Mitogillin is a ribonuclease from Aspergillus fumigatus that cleaves ribosomal RNA. The site considered here is a patch of β-strands bordered by loops rich in charged and polar residues.

The target sequence: ATWTCINQQLNPKTNKWEDKRLLYSQAKAESNSHHAPLSDGKTGSSYPHWFTNGYDGNGKLIKGRTPIKFGKADCDRPPKHSQNGMGKDDHYLLEFPTFPDGHDYKFDSKKPKEDPGPARVIYTYPNKVFCGIVAHQRGNQGDLRLCSH

The starting design, a helical minibinder of 89 residues: MNKKELEKKADELADELIEKLAEELGFNKDSYGEEHRKNMKEVIREIFENKDKMSLKELKKLFLKLAKDYVFDPEVVKIAYKLVFKNVQ

Backbone model:
Amino acid sequence: ATWTCINQQLNPKTNKWEDKRLLYSQAKAESNSHHAPLSDGKTGSSYPHWFTNGYDGNGKLIKGRTPIKFGKADCDRPPKHSQNGMGKDDHYLLEFPTFPDGHDYKFDSKKPKEDPGPARVIYTYPNKVFCGIVAHQRGNQGDLRLCSH
Amino acid sequence: MNKKELEKKADELADELIEKLAEELGFNKDSYGEEHRKNMKEVIREIFENKDKMSLKELKKLFLKLAKDYVFDPEVVKIAYKLVFKNVQ
Repeated sequence: ATWTCINQQLNPKTNKWEDKRLLYSQAKAESNSHHAPLSDGKTGSSYPHWFTNGYDGNGKLIKGRTPIKFGKADCDRPPKHSQNGMGKDDHYLLEFPTFPDGHDYKFDSKKPKEDPGPARVIYTYPNKVFCGIVAHQRGNQGDLRLCSH
Repeated sequence: MNKKELEKKADELADELIEKLAEELGFNKDSYGEEHRKNMKEVIREIFENKDKMSLKELKKLFLKLAKDYVFDPEVVKIAYKLVFKNVQ
């Protein structure tokens, strides 16, 4: 499947944010997640790490937040995320960079970190069930939105 | 400052930076997750480790290099720069 993400990028000539349509392959994003270490923020880049989806570590919805619905039970259930993210019964979502060309993000990169771009593949800890592709609304940081497919 | 004082200062300013980013850019604080906070804290730590060893000009140059290395968005660089250098003595 092809996923379409809308991400605002700064046009350096006009200093205005412009919508960009970015196309991602589901197969390539799944490949990125399979190659990623099973880790919650312990790599040089801090990717992958817990994608909270608006919940706290006990699965309680943070007031005012609306979780993204991925349409899969394993992806939509409230998380259980212990303090270290490695508890016996933990289950939660991970985010990891994904790219239109499908290359694997250099998860141990630091000084400099590889630019993670705006998009993330979302999948489950520990079983790596694919959930979807999300992208930042603007730039590479800030609010994430579910991409269309 | 000693290692514990540096860690505490970096934690405090990272949290303050996230609060200011959320306020000024209109995003939820939760959008600046652990990876973003860790990067901000590391930049702050390096600046404060060197504040008595470098001129202000050298510190500003170091800040901009680190912001590039950690791939900060331009809006983040602008806000972080103001906060960090307000707090350098």

Every structure and binding outcome described here was computed rather than measured.

In the starting model, the binder's second helix lay against target Ser46, Tyr47, His49 and Arg65. Binder Val71 touched the target loop around Lys113, while binder Phe27 and Asp73 met the target loop running from Arg138 to Asp143.

With Phe27Asn installed, the first design was predicted to be a superior binder. The phenyl ring had rested on target Arg138 and Gly142. Asparagine kept the Gly142 contact and hydrogen-bonded to the Asp143 backbone, which may have suited this polar loop better. This became the running best.

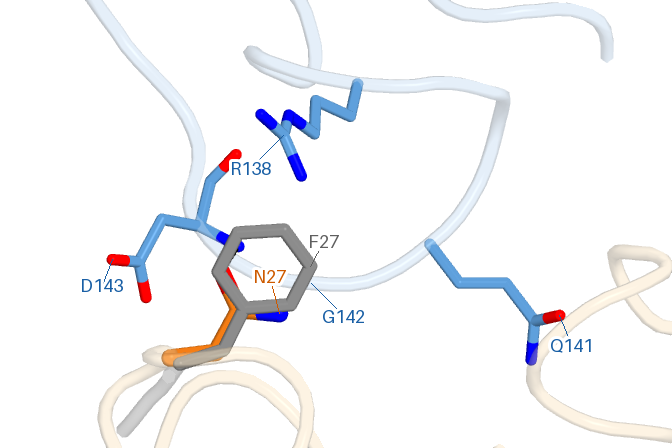
Phe27Asn, with the old side chain gray, the new one orange, and target Arg138, Gly142 and Asp143 blue. Throughout, dashed lines are the polar contacts of just the one model drawn; only those that persist from model to model count as bonds in the text.

Our model suggested that Asn27Trp + Ser31Glu + Lys38His + Asp73Asn severely hindered recognition. The replaced residues had made hydrogen bonds to target Asp143, Gly41, Ser46, Asn140 and Gln141. The new binder could not be placed reliably, and no single substitution could be blamed.

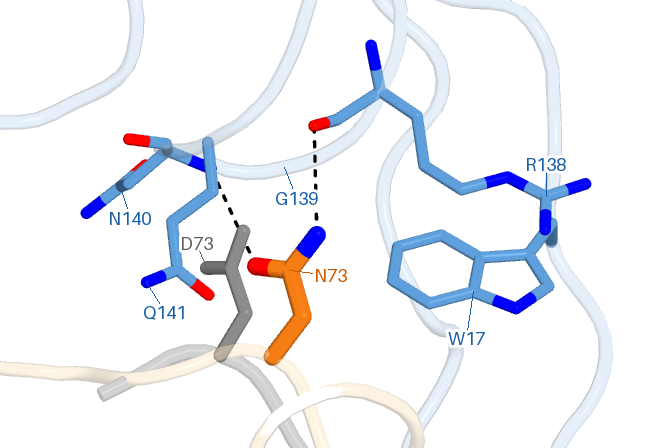
Asp73Asn near target Trp17 and Arg138 to Gln141.

Swapping in Val76His gave a far weaker predicted binder. This fourth-helix valine had only grazed target Gln141. Perhaps the larger, more polar histidine did not fit, but there was no trustworthy complex to inspect.

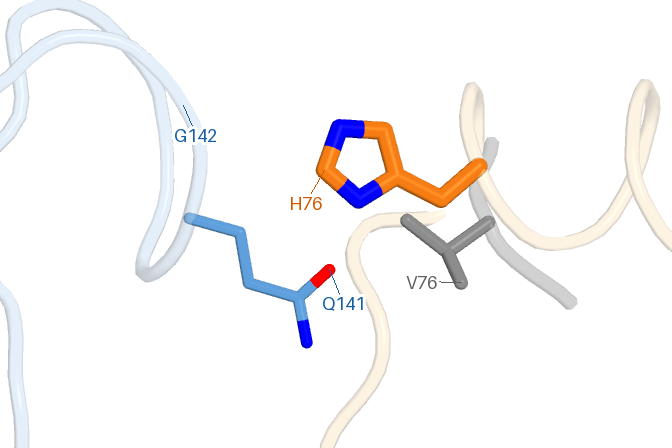
Val76His beside target Gln141 and Gly142.

With Asn27Trp + Ser31Glu + Val71Tyr + Asp73Asn, predicted binding was about equivalent to the running best. Binder Tyr71 added hydrogen bonds to the backbone of target Lys113 and Asp115, and binder Glu31 paired with target Arg145 but approached the like-charged Asp143. The pose shifted, and binder Asn28 lost a hydrogen bond to that aspartate. Gains and losses may have cancelled, and the set was not kept.

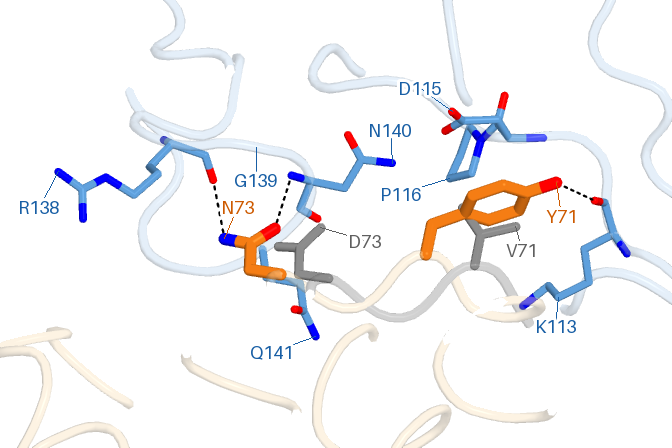
Asp73Asn and Val71Tyr with target Lys113, Asp115 and Arg138 to Gln141.

The model indicated that Asp73Asn alone greatly impaired recognition. The aspartate had hydrogen-bonded to the backbone of target Asn140 and Gln141, and without it no dependable pose emerged. Something among the previous design's other substitutions had apparently made asparagine tolerable.

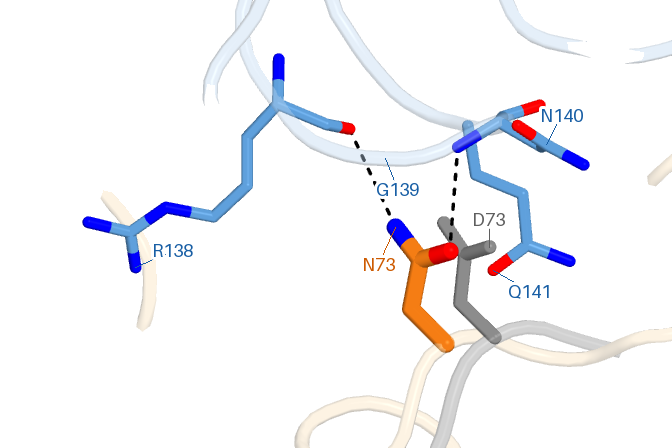
Asp73Asn against target Arg138 to Gln141.

Swapping in Asn27Thr + Glu35Trp + Glu42Met + Tyr70Glu left predicted binding about the same. Binder Trp35 reached target Asp40, Gly41 and Lys42 but gave up the glutamate's salt bridge to Lys113. Binder Glu70 paired with target Lys111 and Lys113, while binder Glu46 lost its bridge to Lys111. It looked like an even trade, and the running best stood.

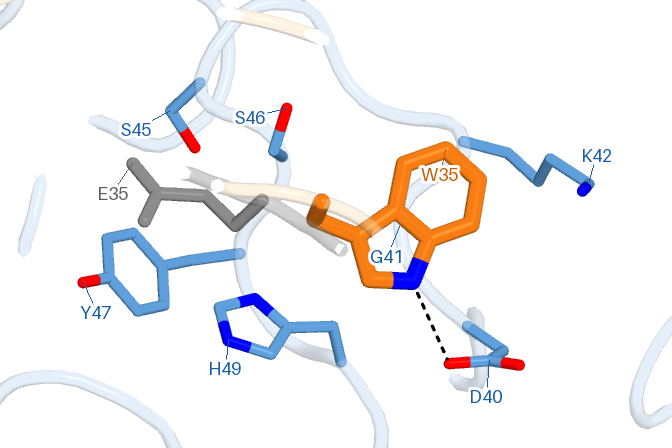
Glu35Trp among target Asp40, Lys42, Tyr47 and His49.

With Asn28Ser + Asn39Asp + Val71Tyr + Asp73Asn in place, the binder was predicted to be superior. Binder Asp39 formed a salt bridge with target Lys113, which the asparagine had hardly reached. Binder Tyr71 again bonded to the backbone of target Lys113 and Asp115, as a valine side chain cannot. Binder Asn73 reached the backbone of target Arg138, plausibly because an amide can donate hydrogen bonds, and binder Ser28 stayed against target Arg65. The credit could not be divided, and all four were carried forward.

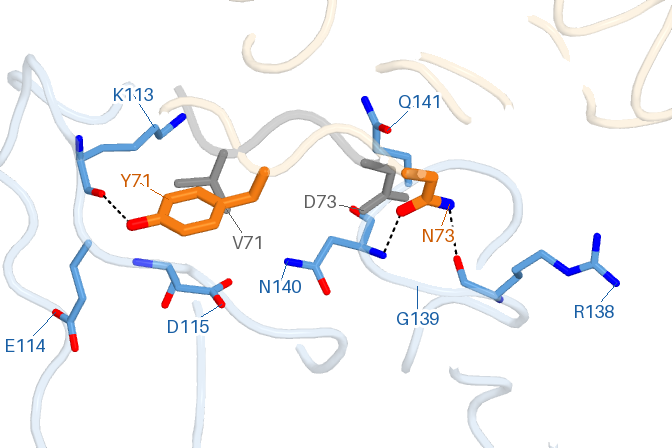
Asp73Asn and Val71Tyr with target Lys113 to Asp115 and Arg138 to Gln141.

Our model suggested that Ser28Thr + His36Ile + Lys38His + Ala67Ser hindered recognition. Binder Thr28 lost the serine's backbone hydrogen bond to target Asp143, and nearby binder Asp30 let go of target Thr52 and Ile62. Binder Ile36 still touched target Gln141, binder His38 bonded to target Ser46 instead of Gly41, and position 67 made no lasting contact. Loosening around binder residues 28 to 30 may have contributed.

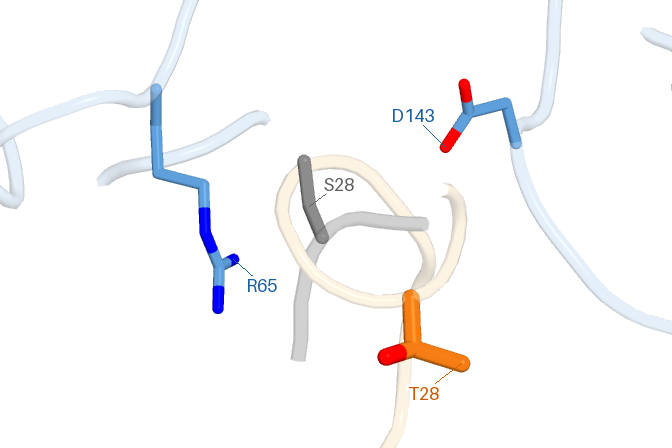
Ser28Thr near target Arg65 and Asp143.

Swapping in Lys38His alone produced a weaker predicted binder. The lysine's hydrogen bond to the target Gly41 backbone gave way to one with Ser46, and binder Glu42 lost its salt bridge to target Lys111. In this background, the shorter, largely neutral histidine seemed not to repay those losses.

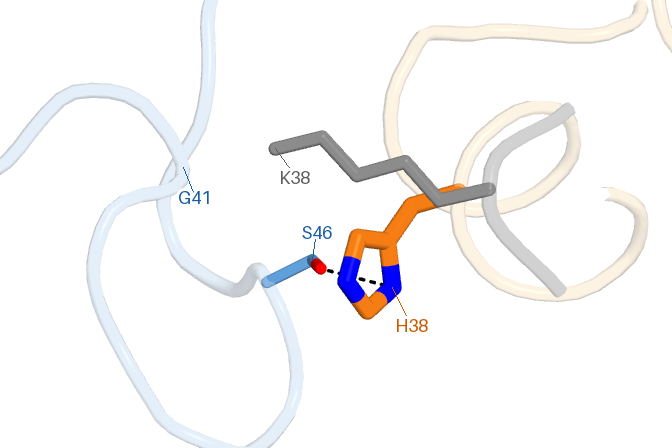
Lys38His with target Gly41 and Ser46.

With Asn27Lys + Asp39Ser + Tyr71Lys + Val76Thr installed, the binder was predicted to be far inferior, and its placement was uncertain. The set removed both the salt bridge and the tyrosine's hydrogen bond to target Lys113. Adding lysines near already basic loops may have compounded the damage.

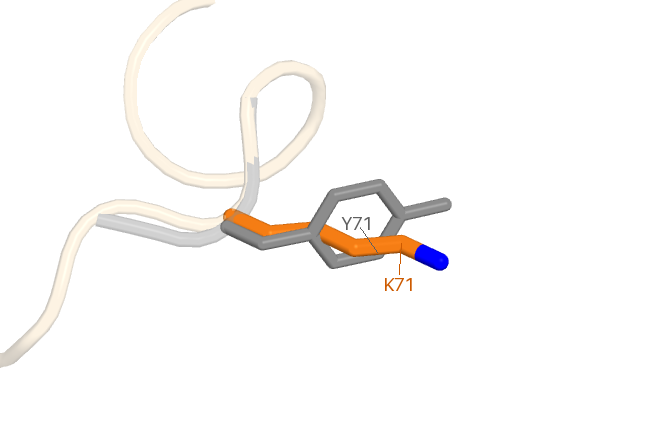
Tyr71Lys, with the old binder laid onto the new pose and no target residue close enough to draw.

The model indicated that Asn27Trp + Ser31Glu + Lys38His enhanced recognition. Binder Trp27 lay on target Gln141 and Gly142, where the asparagine had touched only Asp143. Binder Glu31 exchanged the serine's hydrogen bond to target Asp143 for a salt bridge with Arg65, despite staying near the aspartate's negative charge, and binder His38 rested on target Ser46. This became the running best. The same three substitutions had fared very badly alongside Asn73 in the second design, so their value apparently depended on one or more of binder Ser28, Asp39 and Tyr71.

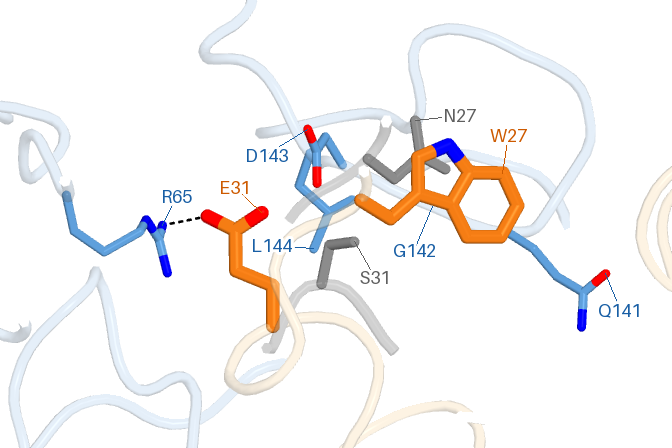
Ser31Glu and Asn27Trp with target Arg65 and Gln141 to Leu144.

Swapping in Gly33Arg probably weakened predicted binding. Neither residue made a persistent target contact, so the contacts offer no direct explanation, although binder Glu31 shifted its packing from target Arg65 to Asp143 and Leu144.

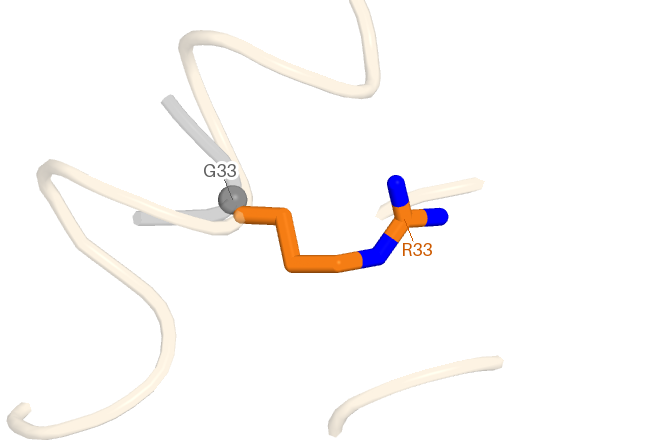
Gly33Arg, with no target residue near enough to draw.

With Trp27Tyr + Asp30Tyr + Glu75Tyr + Val76His, the design was computed to be a much poorer binder, with no credible placement. It gave up binder Asp30, which had hydrogen-bonded to target Thr52 and paired with Arg65. It also repeated Val76His, which had been damaging alone in an earlier background.

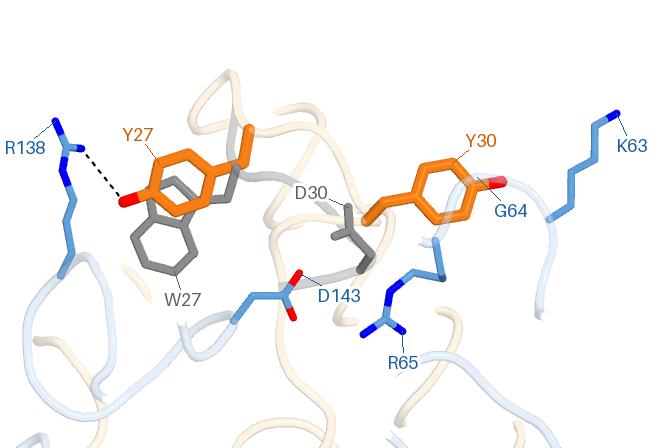
Asp30Tyr and Trp27Tyr near target Arg65, Arg138 and Asp143, with the old binder laid onto the new pose.

Our model suggested that Ser28Ala + Glu31Gln + Glu34Arg + His36Tyr scarcely affected recognition. Binder Gln31 hydrogen-bonded to target Thr52 and Glu95, binder Arg34 paired with target Asp40, and binder Tyr36 bonded to target His136, Asn140 and Gln141. Binder Ala28 kept the serine's contacts. Losing Glu31's salt bridge to target Arg65, together with the cost of burying polar groups, may have offset the additions. The set was not kept.

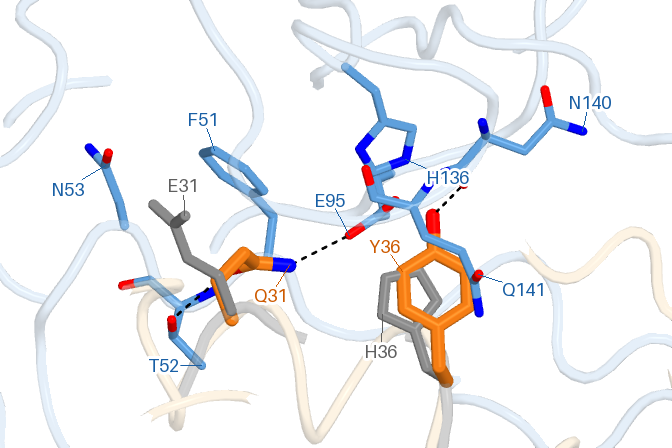
Glu31Gln and His36Tyr with target Thr52, Glu95, His136 and Gln141.

Swapping in Ser28Thr + Asp30Glu + His36Ile + Asn73Asp left a far weaker predicted binder. Binder Asp73 lacked the asparagine's hydrogen bonds to the backbone of target Arg138 and Gln141, and binder positions 30 and 31 both lost their salt bridges to target Arg65. Either disruption could have mattered.

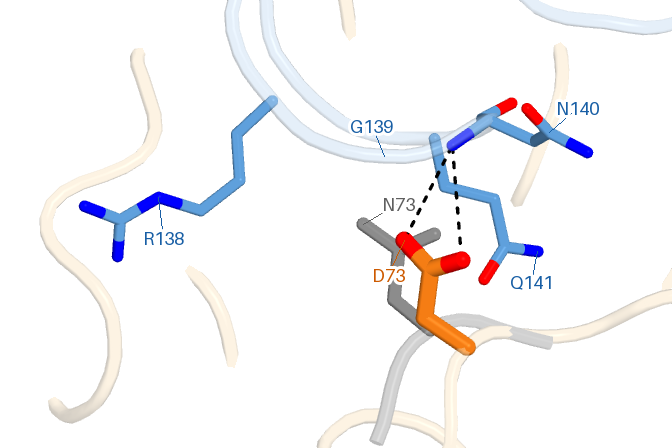
Asn73Asp beside target Arg138 to Gln141.

With Glu31Asn + His36Tyr + Asn73Asp installed, predicted binding was again far inferior. Binder Asn31 bonded to the target Leu144 backbone instead of pairing with Arg65, and binder Tyr36 merely leaned on target Gln141 and Gly142. Binder Asp73 lost the same two hydrogen bonds as before. That hinted at a preference for the amide in this background, the reverse of the early result, though neither reversion was tested alone.

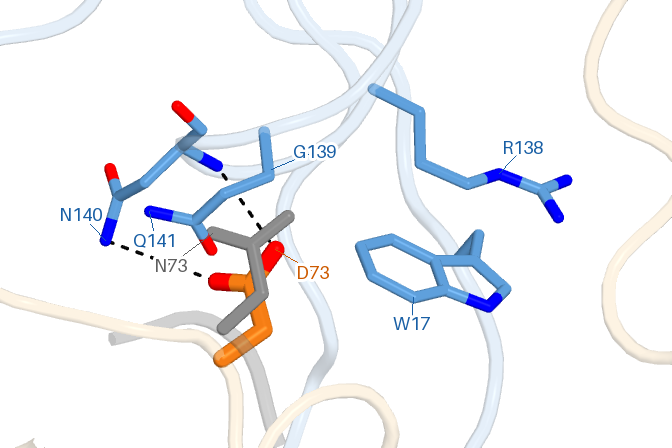
Asn73Asp with target Trp17 and Arg138 to Gln141.

The model indicated that Ser28Asp + Asp69Val + Tyr71Thr + Val76Thr sharply reduced recognition. Binder Thr71 touched target Asp115 and Asn140 but lost the tyrosine's hydrogen bonds and broad packing along Lys113 to Pro116. Binder Asp28 gained a salt bridge to target Arg65 as binder Asp30 lost its own, while binder Val69 and Thr76 kept their predecessors' partners. The missing tyrosine was a plausible cause, though not an isolated one.

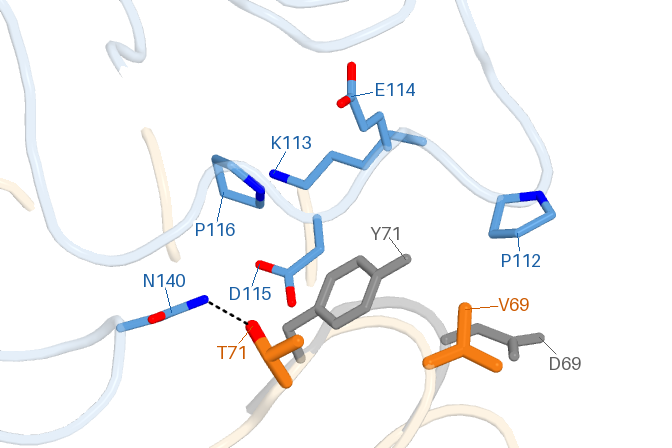
Tyr71Thr and Asp69Val along target Pro112 to Pro116 and Asn140.

Swapping in Glu35His gave a weaker predicted binder. The glutamate had hydrogen-bonded to target Tyr47 and His136 and formed a salt bridge with Arg120, whereas histidine engaged only target His49. That network seemed to be worth more than relief from the nearby negative charge of target Glu95.

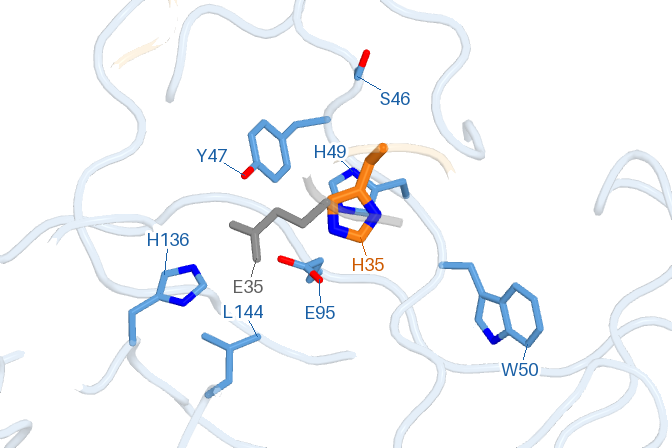
Glu35His among target Tyr47, His49, Glu95 and His136.

With Lys8Glu + Glu34Asn + Glu35Asp + Tyr81Lys in place, the binder was predicted to be inferior. Binder Asp35 preserved the bonds to target Tyr47, His136 and Arg120, and the backbone of binder Asn34 bonded to target His49, but binder Asp30 lost target Thr52 and Ile62. The shorter acid may have pulled the helix out of position. Binder positions 8 and 81 stayed off the interface, though they could have affected the fold.

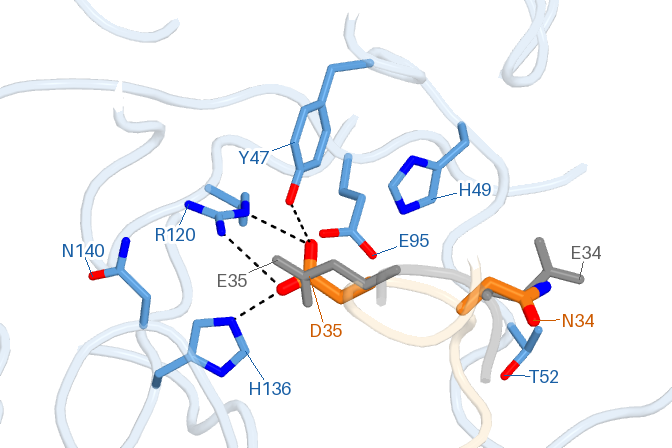
Glu35Asp and Glu34Asn with target Tyr47, His49, Arg120 and His136.

The best design overall was therefore the eleventh, which differed from the start by Phe27Trp + Asn28Ser + Ser31Glu + Lys38His + Asn39Asp + Val71Tyr + Asp73Asn. It was predicted to bind far better than the starting design, with a confidently modelled interface.

Its sequence: MNKKELEKKADELADELIEKLAEELGWSKDEYGEEHRHDMKEVIREIFENKDKMSLKELKKLFLKLAKDYYFNPEVVKIAYKLVFKNVQ

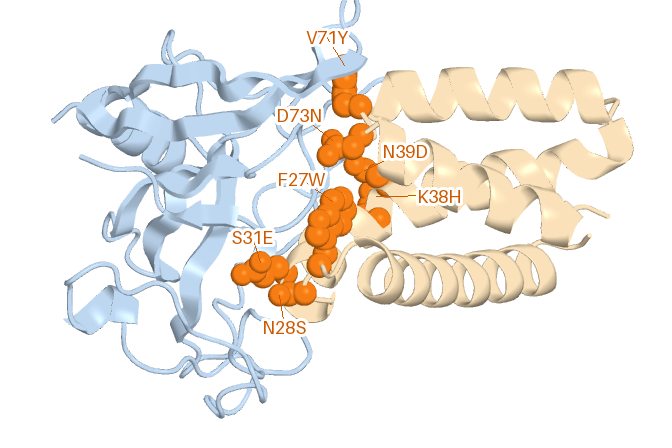
The final complex, with the target pale blue, the binder pale orange and the side chains that differ from the start as orange spheres.

Taken together, the predictions favored a binder whose second helix offered acids to the target's basic residues: Asp30 and Glu31 for target Arg65, Glu35 for target Arg120 and its neighbors Tyr47 and His136, and Asp39 for target Lys113. Only Glu35 was tested alone, and Glu31 could be replaced in a design that added other contacts. They also favored holding two target loops by their backbones, with a large, hydrogen-bonding aromatic, Tyr71, along target Lys113 to Pro116 and an amide, Asn73, against target Arg138 to Gln141. Binder Trp27 and the compact Val76 supplied packing on target Gln141.

The predictions argued against histidine at binder positions 35 and 76, probably against arginine at 33, and against the sets that removed Tyr71. Above all, they favored keeping compatible substitutions together, since Asn73 and His38 each lowered predicted binding when introduced alone, yet both belonged to the best design.